# Fitting a nanobody to the strand edges of a fungal SHSP domain

The chemical problem at this site is to satisfy exposed β-strand backbone and cover a small hydrophobic patch while accommodating the charged side chains around them, most of which are basic. The target is an SHSP (small heat shock protein) domain-containing protein from Agaricales, and the binder is a nanobody. None of these binders has been made or tested, so all structures and binding effects are predictions.

Target sequence: MNCRADPSLYTLMVAALPPSITSDMVTISANKGDRLRINAQAWGGENAAHYEWQVSFPPRDVDLSRVQARFENGGLTVRVPRFSRW

Starting nanobody: QVQLQESGGGLVQPGGSLRLSCAASGFTFSDYDMSWVRQAPGEGREWVSDISAKSEIKFYADSVKGRFTIARDNVKNTLYLLMDSLKSDDTAVYYCARLKPSDDWFWGEYDHWGQGTQVTVSS

Here is the predicted structure of the unmutated complex.
């Protein structure tokens, strides 16, 4: 997973998820301030594809209630807004 | 005219379950990311969960993950929150909210809110 930091935005990118992972299998969770977890879990027993990522941000730098994501062609893009200053 | 109307709240024992519904009208529901936000007495609004419009990617605050499930029915124009294993800390008014369209990648704006439904968890 790659992370790009811009002044107003973090962009997290995951490429090449297997075809057995569809977008409705993606769950994103966050604590109240600084930690984001991404889970992608295919259905079907112990051998089902499973991916999990955790990202920590600087304190009070991001609004985890405004996270957005897109999933296209096995690629997941997650956008995490930074608190705007101007 | 955009309208969001929550229902399904009530009084429930700890460990109990509720299903909240949000009926949407006046817009193309399937084009919009949707959110549940709650407000306990004397506190600010606290984000609970989002579901994206096209991909149906689900987002949860850690405090509710594993207990709450967000869902949408784009045929019935209805947003749901299935709440299990309820705790006293879940007592709040629950609001359905619409986010600005996801293709804009806008930040920080719920552009319409419902009137809320009360959830009370007490022993």
């Amino acid at each position: 997973m790659n992370c790009r930091a811009d002044p107003s935005l973090y962009t997290l990118m995951v490429a090449a998820l297997p075809p057995s992972i569809t977008s409705d299998m993606v769950t994103i969770s966050a604590n109240k301030g600084d930690r984001l977890r991404i889970n992608a879990q295919a259905w079907g027993g112990e051998n089902a594809a499973h991916y999990e990522w955790q990202v920590s941000f600087p304190p009070r730098d991001v609004d985890l209630s405004r996270v957005q994501a897109r999933f296209e062609n096995g690629g997941l893009t997650v956008r995490v807004p930074r608190f705007s200053r101007w | 005219q955009v309208q969001l109307q929550e229902s399904g709240g009530g009084l429930v024992q700890p460990g109990g379950s509720l299903r909240l519904s949000c009926a949407a009208s006046g817009f193309t529901f399937s084009d919009y990311d949707m959110s549940w936000v709650r407000q306990a007495p004397g506190e600010g609004r606290e984000w609970v969960s989002d579901i994206s419009a096209k991909s149906e990617i689900k987002f949860y605050a850690d405090s509710v993950k594993g207990r709450f499930t967000i869902a949408r029915d784009n045929v019935k124009n209805t947003l749901y929150l299935l709440m299990d294993s309820l705790k006293s800390d879940d007592t709040a008014v629950y609001y359905c909210a619409r986010l600005k369209p996801s293709d804009d990648w806008f930040w920080g704006e719920y552009d319409h809110w419902g009137q809320g439904t009360q959830v009370t968890v007490s022993s």

Numbering runs sequentially along each chain, without an antibody scheme, and residues belong to the binder unless marked as the target's.

In the starting model, Lys58, Tyr60 and Asp62 pair their backbones with target Val26, Ile28 and Ala30. Ile57 and Phe59 cover the neighbouring hydrophobic surface, and framework Glu46 forms a salt bridge with target Lys32. CDR3 lies across target Arg66, Gln68, Arg70 and Arg79. Each variant is built on and compared with the current lead, initially this design.

## Tyrosine in place of Asp103

If tyrosine is introduced in place of Asp103, binding is predicted to weaken. This CDR3 aspartate only grazes target Arg70. Losing a loose charge attraction may matter in this background, but the variant has no reliable pose to check that against. The starting design stays.

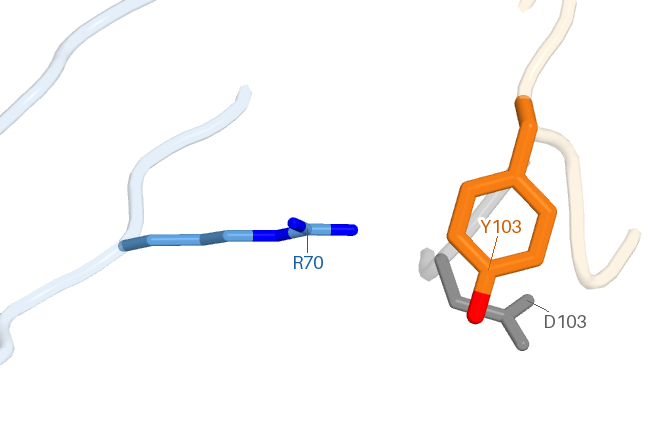
Tyrosine in place of Asp103 is overlaid on the earlier pose near target Arg70, with the old side chain gray, the new one orange and the target's residues blue. Each close-up shows one of several predicted models, with close polar atoms joined by dashes; the discussion ignores those that don't recur across predictions.

## Leucine in place of Ile57

For predicted binding, leucine in place of Ile57 is detrimental. Ile57, in CDR2, nestles against target Ser23, Val26, Ile28, Ala69 and Arg70, whereas the leucine variant cannot be placed with confidence. The side chains have the same size and similar hydrophobicity, which suggests that isoleucine's β-branched shape matters. Isoleucine is retained.

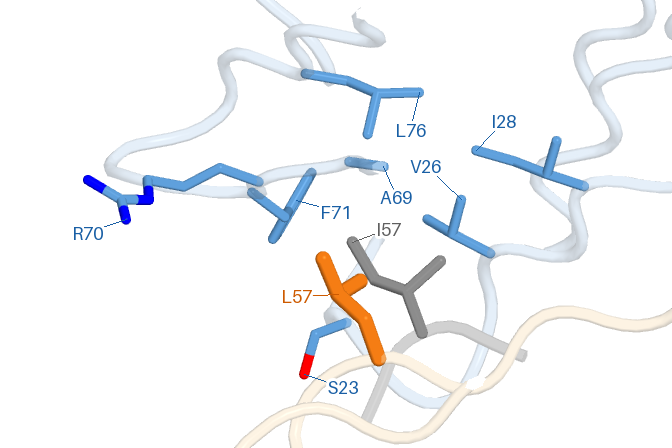
Leucine in place of Ile57 is shown among target Ser23, Val26, Ile28, Ala69, Arg70, Phe71 and Leu76.

## Glutamine in place of Glu109

The predicted affinity with glutamine in place of Glu109 trails that of the current lead. Glu109, in CDR3, is just within reach of target Arg66, and the variant's pose is uncertain. Glutamine keeps roughly the same shape without the charge, so weaker attraction to this basic surface is a reasonable inference. The swap is dropped.

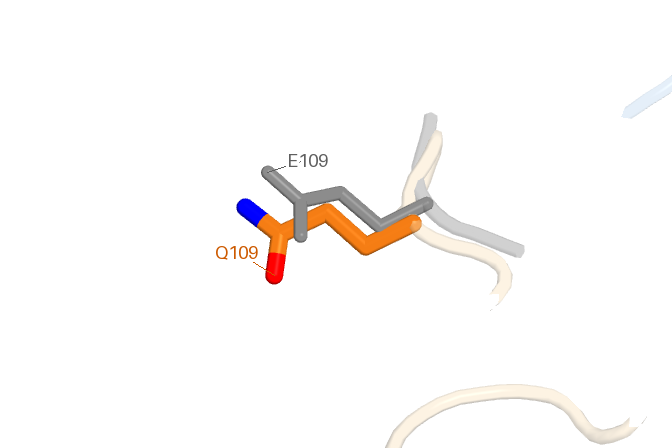
Glutamine in place of Glu109 is shown with no target residue close enough to draw.

## Methionine in place of Ile57, aspartate in place of Trp105, leucine in place of Trp107

Following these three swaps, the binder is expected to bind less tightly. Besides altering Ile57, they remove the CDR3 rings that rest on target Gln68 and Arg79, with Trp105 also reaching target Arg70 and Trp107 reaching target Leu9, Arg66 and Pro81. No dependable pose emerges, and the loss cannot be assigned to one swap. None is kept.

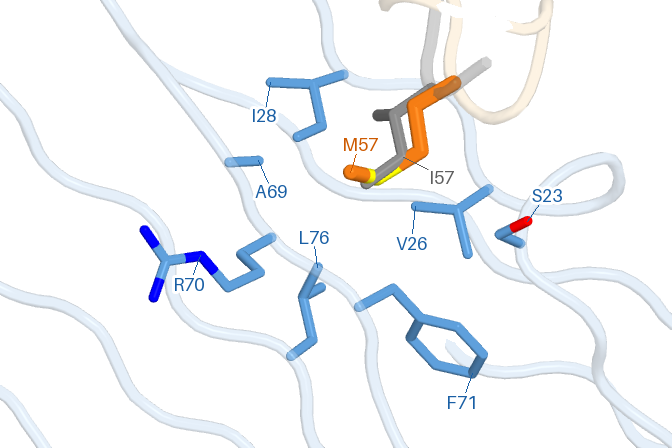
Methionine in place of Ile57 is shown with target residues including Val26, Ile28 and Ala69.

## Lysine in place of Glu56

If lysine goes in place of Glu56, predicted binding improves greatly. Both side chains merely brush target Ser23 and Asp24, so direct contacts do not explain the gain. A plausible reading is electrostatic: a negative charge in CDR2 near target Asp24 becomes a positive one. This variant becomes the current lead.

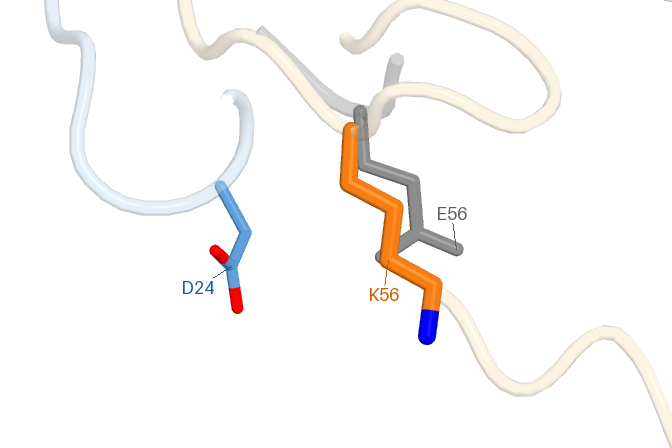
Lysine in place of Glu56 is shown beside target Asp24.

## Aspartate in place of Ser30, tyrosine in place of Asp103, proline in place of Trp107

For modelled binding, this combination is beneficial. Positions 30, in CDR1, and 103 make no lasting target contact before or after. Trp107 lies against target Leu9, Arg79 and Pro81, of which proline keeps only the last, so the contacts offer no clear reason for the gain.

Proline might restrain CDR3 in a useful shape, but no swap is isolated here. Tyr103, unfavorable alone in the starting design, may simply be tolerated in this setting. All three swaps are carried forward.

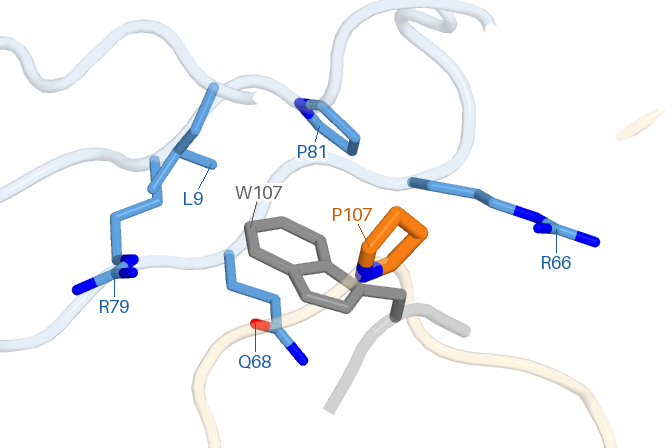
Proline in place of Trp107 is shown with target Leu9, Arg66, Gln68, Arg79 and Pro81.

## Methionine in place of Tyr110

The computed affinity with methionine in place of Tyr110 falls far below that of the current lead. In this background the tyrosine only skims target Ser65, and methionine makes no persistent contact. An unfavorable approach between Lys65 and target Arg37 also disappears, so the contacts do not account for the loss. The ring may instead support the fold of CDR3. Tyrosine stays.

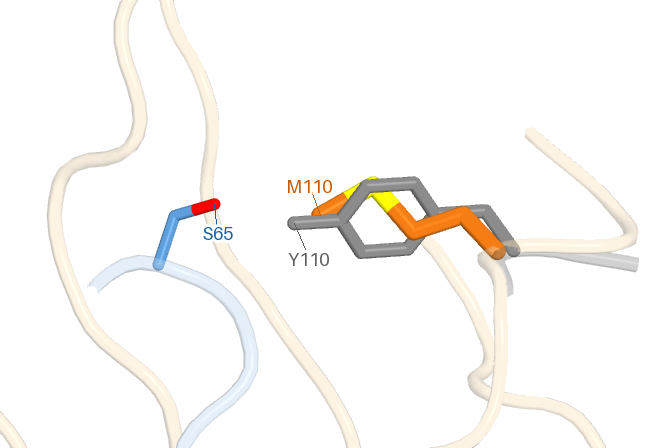
Methionine in place of Tyr110 is shown near target Ser65.

## Phenylalanine in place of Trp105

With phenylalanine in place of Trp105, the binder is predicted to hold the target less tightly. Tryptophan spreads over target Gln68, Ala69, Arg70 and Arg79, while phenylalanine leaves that patch and makes only glancing contact with target Leu9. The larger indole probably spans these long side chains in a way that a phenyl ring cannot. Tryptophan is retained.

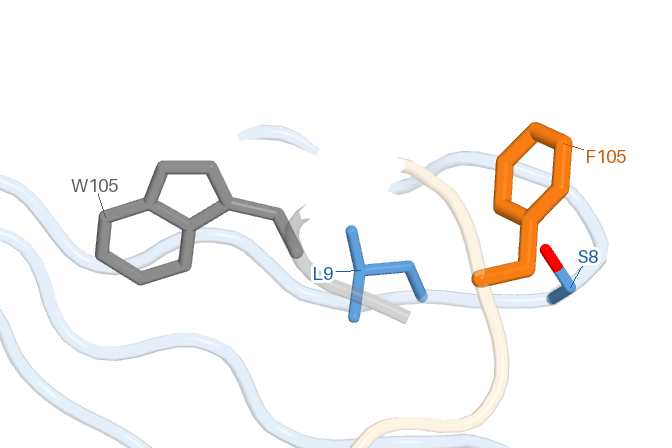
Phenylalanine in place of Trp105 is shown near target Ser8 and Leu9, with the old binder overlaid on the new pose.

## Histidine in place of Ile57, proline in place of Phe106, arginine in place of Gly108

If these swaps are introduced together, predicted binding weakens sharply. In the current lead, Ile57 sits against target Ser23, Val26, Ala69 and Arg70, Phe106 grazes target Gln68, and the Gly108 backbone hydrogen-bonds to target Arg66. The variant has no trustworthy pose. A polar ring on the hydrophobic patch and a positive charge near the target's arginines are both plausible causes. The set is discarded.

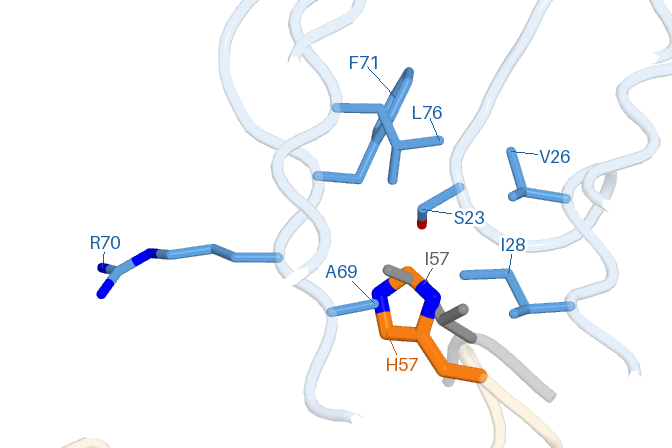
Histidine in place of Ile57 is shown with target residues including Ser23, Val26, Ala69 and Arg70.

## Tyrosine in place of Asp104

For predicted binding, tyrosine in place of Asp104 is strongly detrimental. This CDR3 aspartate has only marginal contact with target Arg79, yet the variant cannot be positioned reliably. The carboxylate may attract the arginine at a distance or help shape the loop next to Trp105. Aspartate stays.

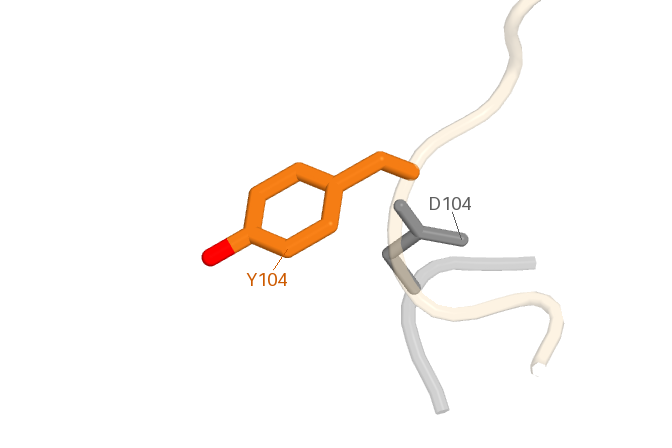
Tyrosine in place of Asp104 is overlaid on the earlier pose, with no target residue near enough to draw.

## Valine in place of Pro107

The modelled affinity with valine in place of Pro107 trails that of the current lead. Proline's packing against target Pro81 gives way to a backbone hydrogen bond with target Gln68. That bond apparently does not repay the loss of the ring's fit or its restraint on the loop. Proline is kept.

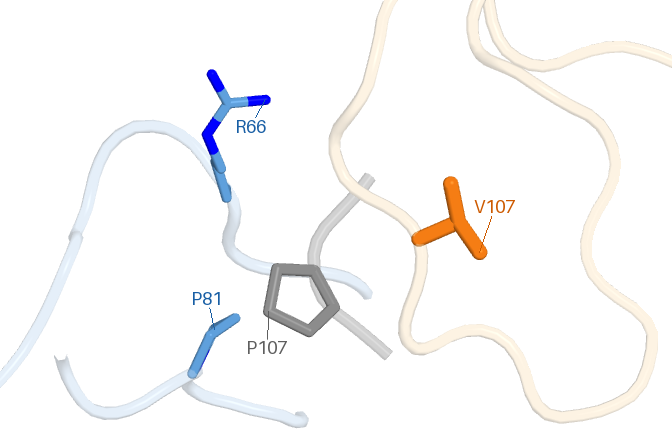
Valine in place of Pro107 is shown with target Arg66 and Pro81.

## Methionine in place of Lys58

With methionine in place of Lys58, the binder is expected to bind much less tightly. Backbone pairing with target Val26 and Ile28 survives, but the hydrogen bond to the backbone of target Asp24 is lost, as is the salt bridge from Glu46 to target Lys32. Methionine has similar reach but no side-chain donor, which suggests that lysine's amino group helps anchor CDR2. Lysine stays.

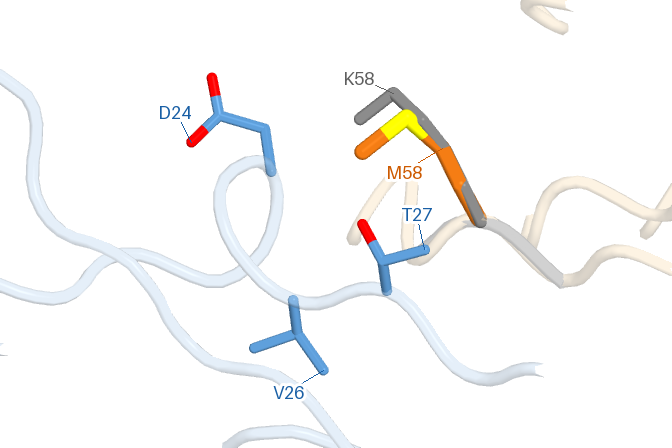
Methionine in place of Lys58 is shown with target Asp24, Val26 and Thr27.

## Threonine in place of Asp104, methionine in place of Phe106, arginine in place of Glu109

If these three swaps enter CDR3, binding is predicted to weaken greatly. The original residues lightly touch target Arg79, Gln68 and Arg66, respectively, and the variant's placement is unresolved. Removing two acids and adding an arginine probably suits this basic surface poorly, although the individual effects cannot be separated. The current lead is unchanged.

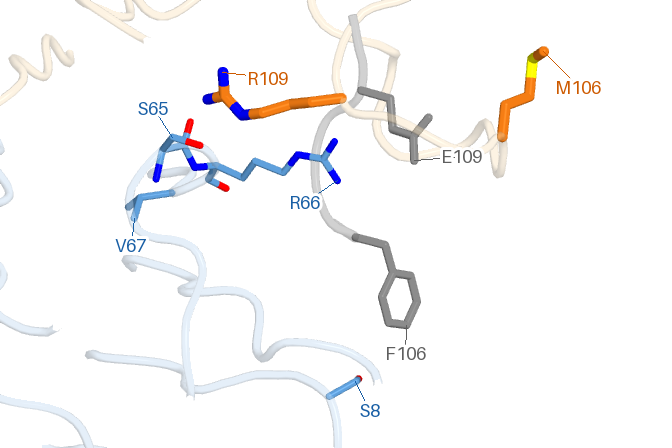
Arginine in place of Glu109 and methionine in place of Phe106 are overlaid on the earlier pose near target Ser8, Ser65, Arg66 and Val67.

## Leucine in place of Ser55, arginine in place of Lys56, alanine in place of Phe106

For computed binding, this combination is highly detrimental. Leu55 preserves the backbone hydrogen bonds to target Ser23 and Asp24 and adds packing against target Ser23, Arg70 and Phe71. Positions 56 and 106 keep their faint contacts, but Ile57 loses touch with target Arg70. Leucine may disturb the fit of Ile57, though either of the other swaps could be responsible. None is carried forward.

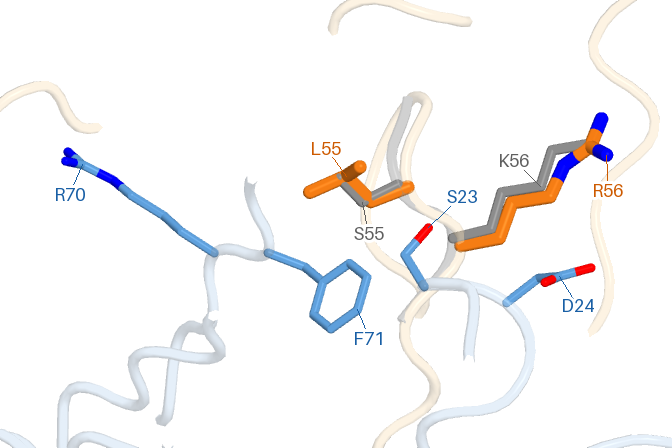
Leucine in place of Ser55 and arginine in place of Lys56 are shown with target Ser23, Asp24, Arg70 and Phe71.

## Tryptophan in place of Ile57

The predicted affinity with tryptophan in place of Ile57 lags far behind that of the current lead. Isoleucine fits among target Ser23, Val26, Ala69 and Arg70, whereas tryptophan yields no convincing pose. Taken with the leucine result, this suggests a spot that selects for shape and has little room for extra bulk. Isoleucine stays.

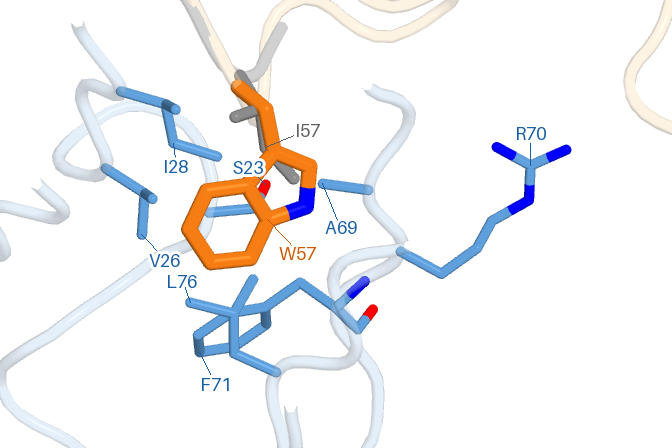
Tryptophan in place of Ile57 is overlaid on the earlier pose among target residues including Val26, Ile28, Ala69 and Phe71.

## Glycine in place of Lys58, aspartate in place of Ser102, phenylalanine in place of Trp105

Following these swaps, the binder is predicted to bind far less tightly. They remove the lysine side chain that bonds to target Asp24, shrink the ring covering target Gln68, Ala69, Arg70 and Arg79, and replace a serine at that patch's fringe. The new contacts are uncertain. Earlier single swaps cast suspicion on positions 58 and 105, but this variant cannot apportion the loss. It is set aside.

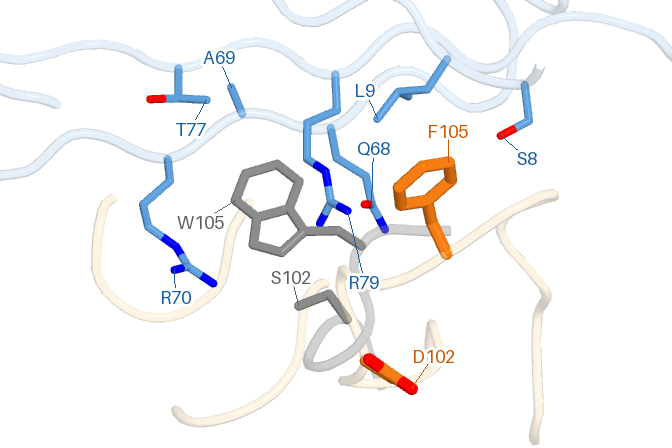
Phenylalanine in place of Trp105 and aspartate in place of Ser102 are shown with target residues including Leu9, Gln68, Arg70 and Arg79.

## Aspartate in place of Ser102

If aspartate alone is introduced in place of Ser102, predicted binding improves. Serine grazes target Gln68 and Arg70, and aspartate grazes only the glutamine, while Trp105 gains packing against target Thr77. The extra acid may complement the basic surface or help seat the tryptophan, though no new salt bridge appears. This variant becomes the current lead, showing that an unfavorable combination can contain a useful swap.

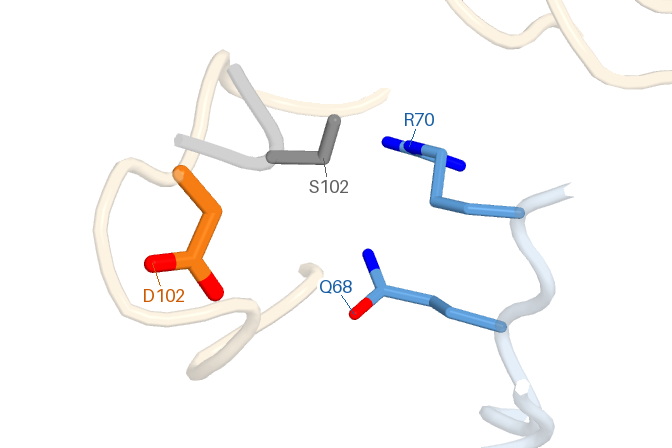
Aspartate in place of Ser102 is shown with target Gln68 and Arg70.

## Proline in place of Phe106

For predicted binding, proline in place of Phe106 is about neutral. Phenylalanine now rests on target Pro81, while proline has no sustained contact. The Asp104 backbone also loses a hydrogen bond to target Arg79, and Trp105 loses contact with target Gln68 and Ala69. The contacts do not explain why this costs so little. The current lead keeps phenylalanine.

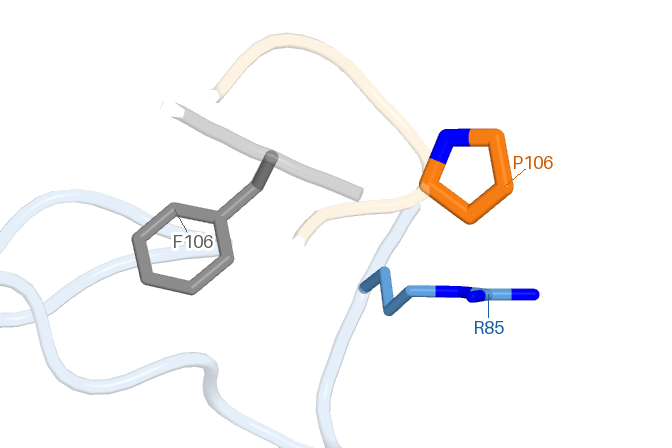
Proline in place of Phe106 is shown near target Arg85, with the old binder overlaid on the new pose.

## What this target wants from a binder

The best design overall carries Asp30, Lys56, Asp102, Tyr103 and Pro107. It is predicted to bind far better than the start, and its interface is modelled with confidence.

Final sequence: QVQLQESGGGLVQPGGSLRLSCAASGFTFDDYDMSWVRQAPGEGREWVSDISAKSKIKFYADSVKGRFTIARDNVKNTLYLLMDSLKSDDTAVYYCARLKPDYDWFPGEYDHWGQGTQVTVSS

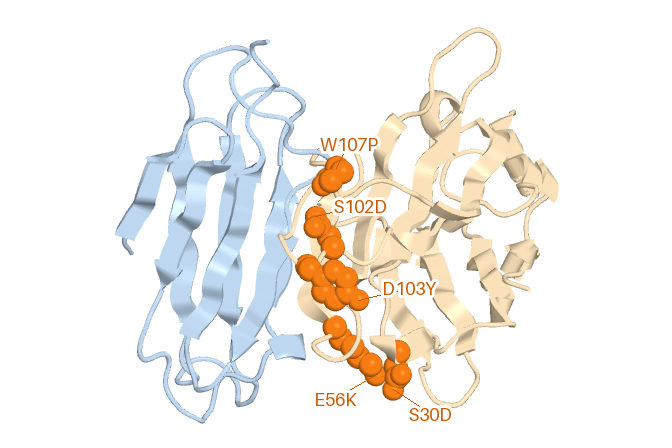
The final complex is shown with the target pale blue, the binder pale orange and the side chains that differ from the start as orange spheres.

The predictions favor an interface built on backbone pairing, from CDR2 into the adjoining framework, along target Asp24 to Ala30. Within it they favor compact, β-branched isoleucine at 57 and hydrogen-bonding lysine at 58, with lysine much preferred to glutamate at 56. Glu46, Trp47, Phe59, Tyr60, Asp62 and Lys65 also contact the target, although no variant probes them.

In CDR3, the predictions favor a broad tryptophan ring at 105 and acids at 102, 104 and 109, near the target's arginine-rich surface. Proline is preferred to valine at 107 and tyrosine to methionine at 110, while position 106 accepts either phenylalanine or proline.

They argue against reshaping Ile57, removing the amino group of Lys58, shrinking Trp105 or giving up the acids at 104 and 109. They also caution against treating lightly contacting residues as free to change, since swaps at 56, 104 and 110 produce some of the largest predicted effects.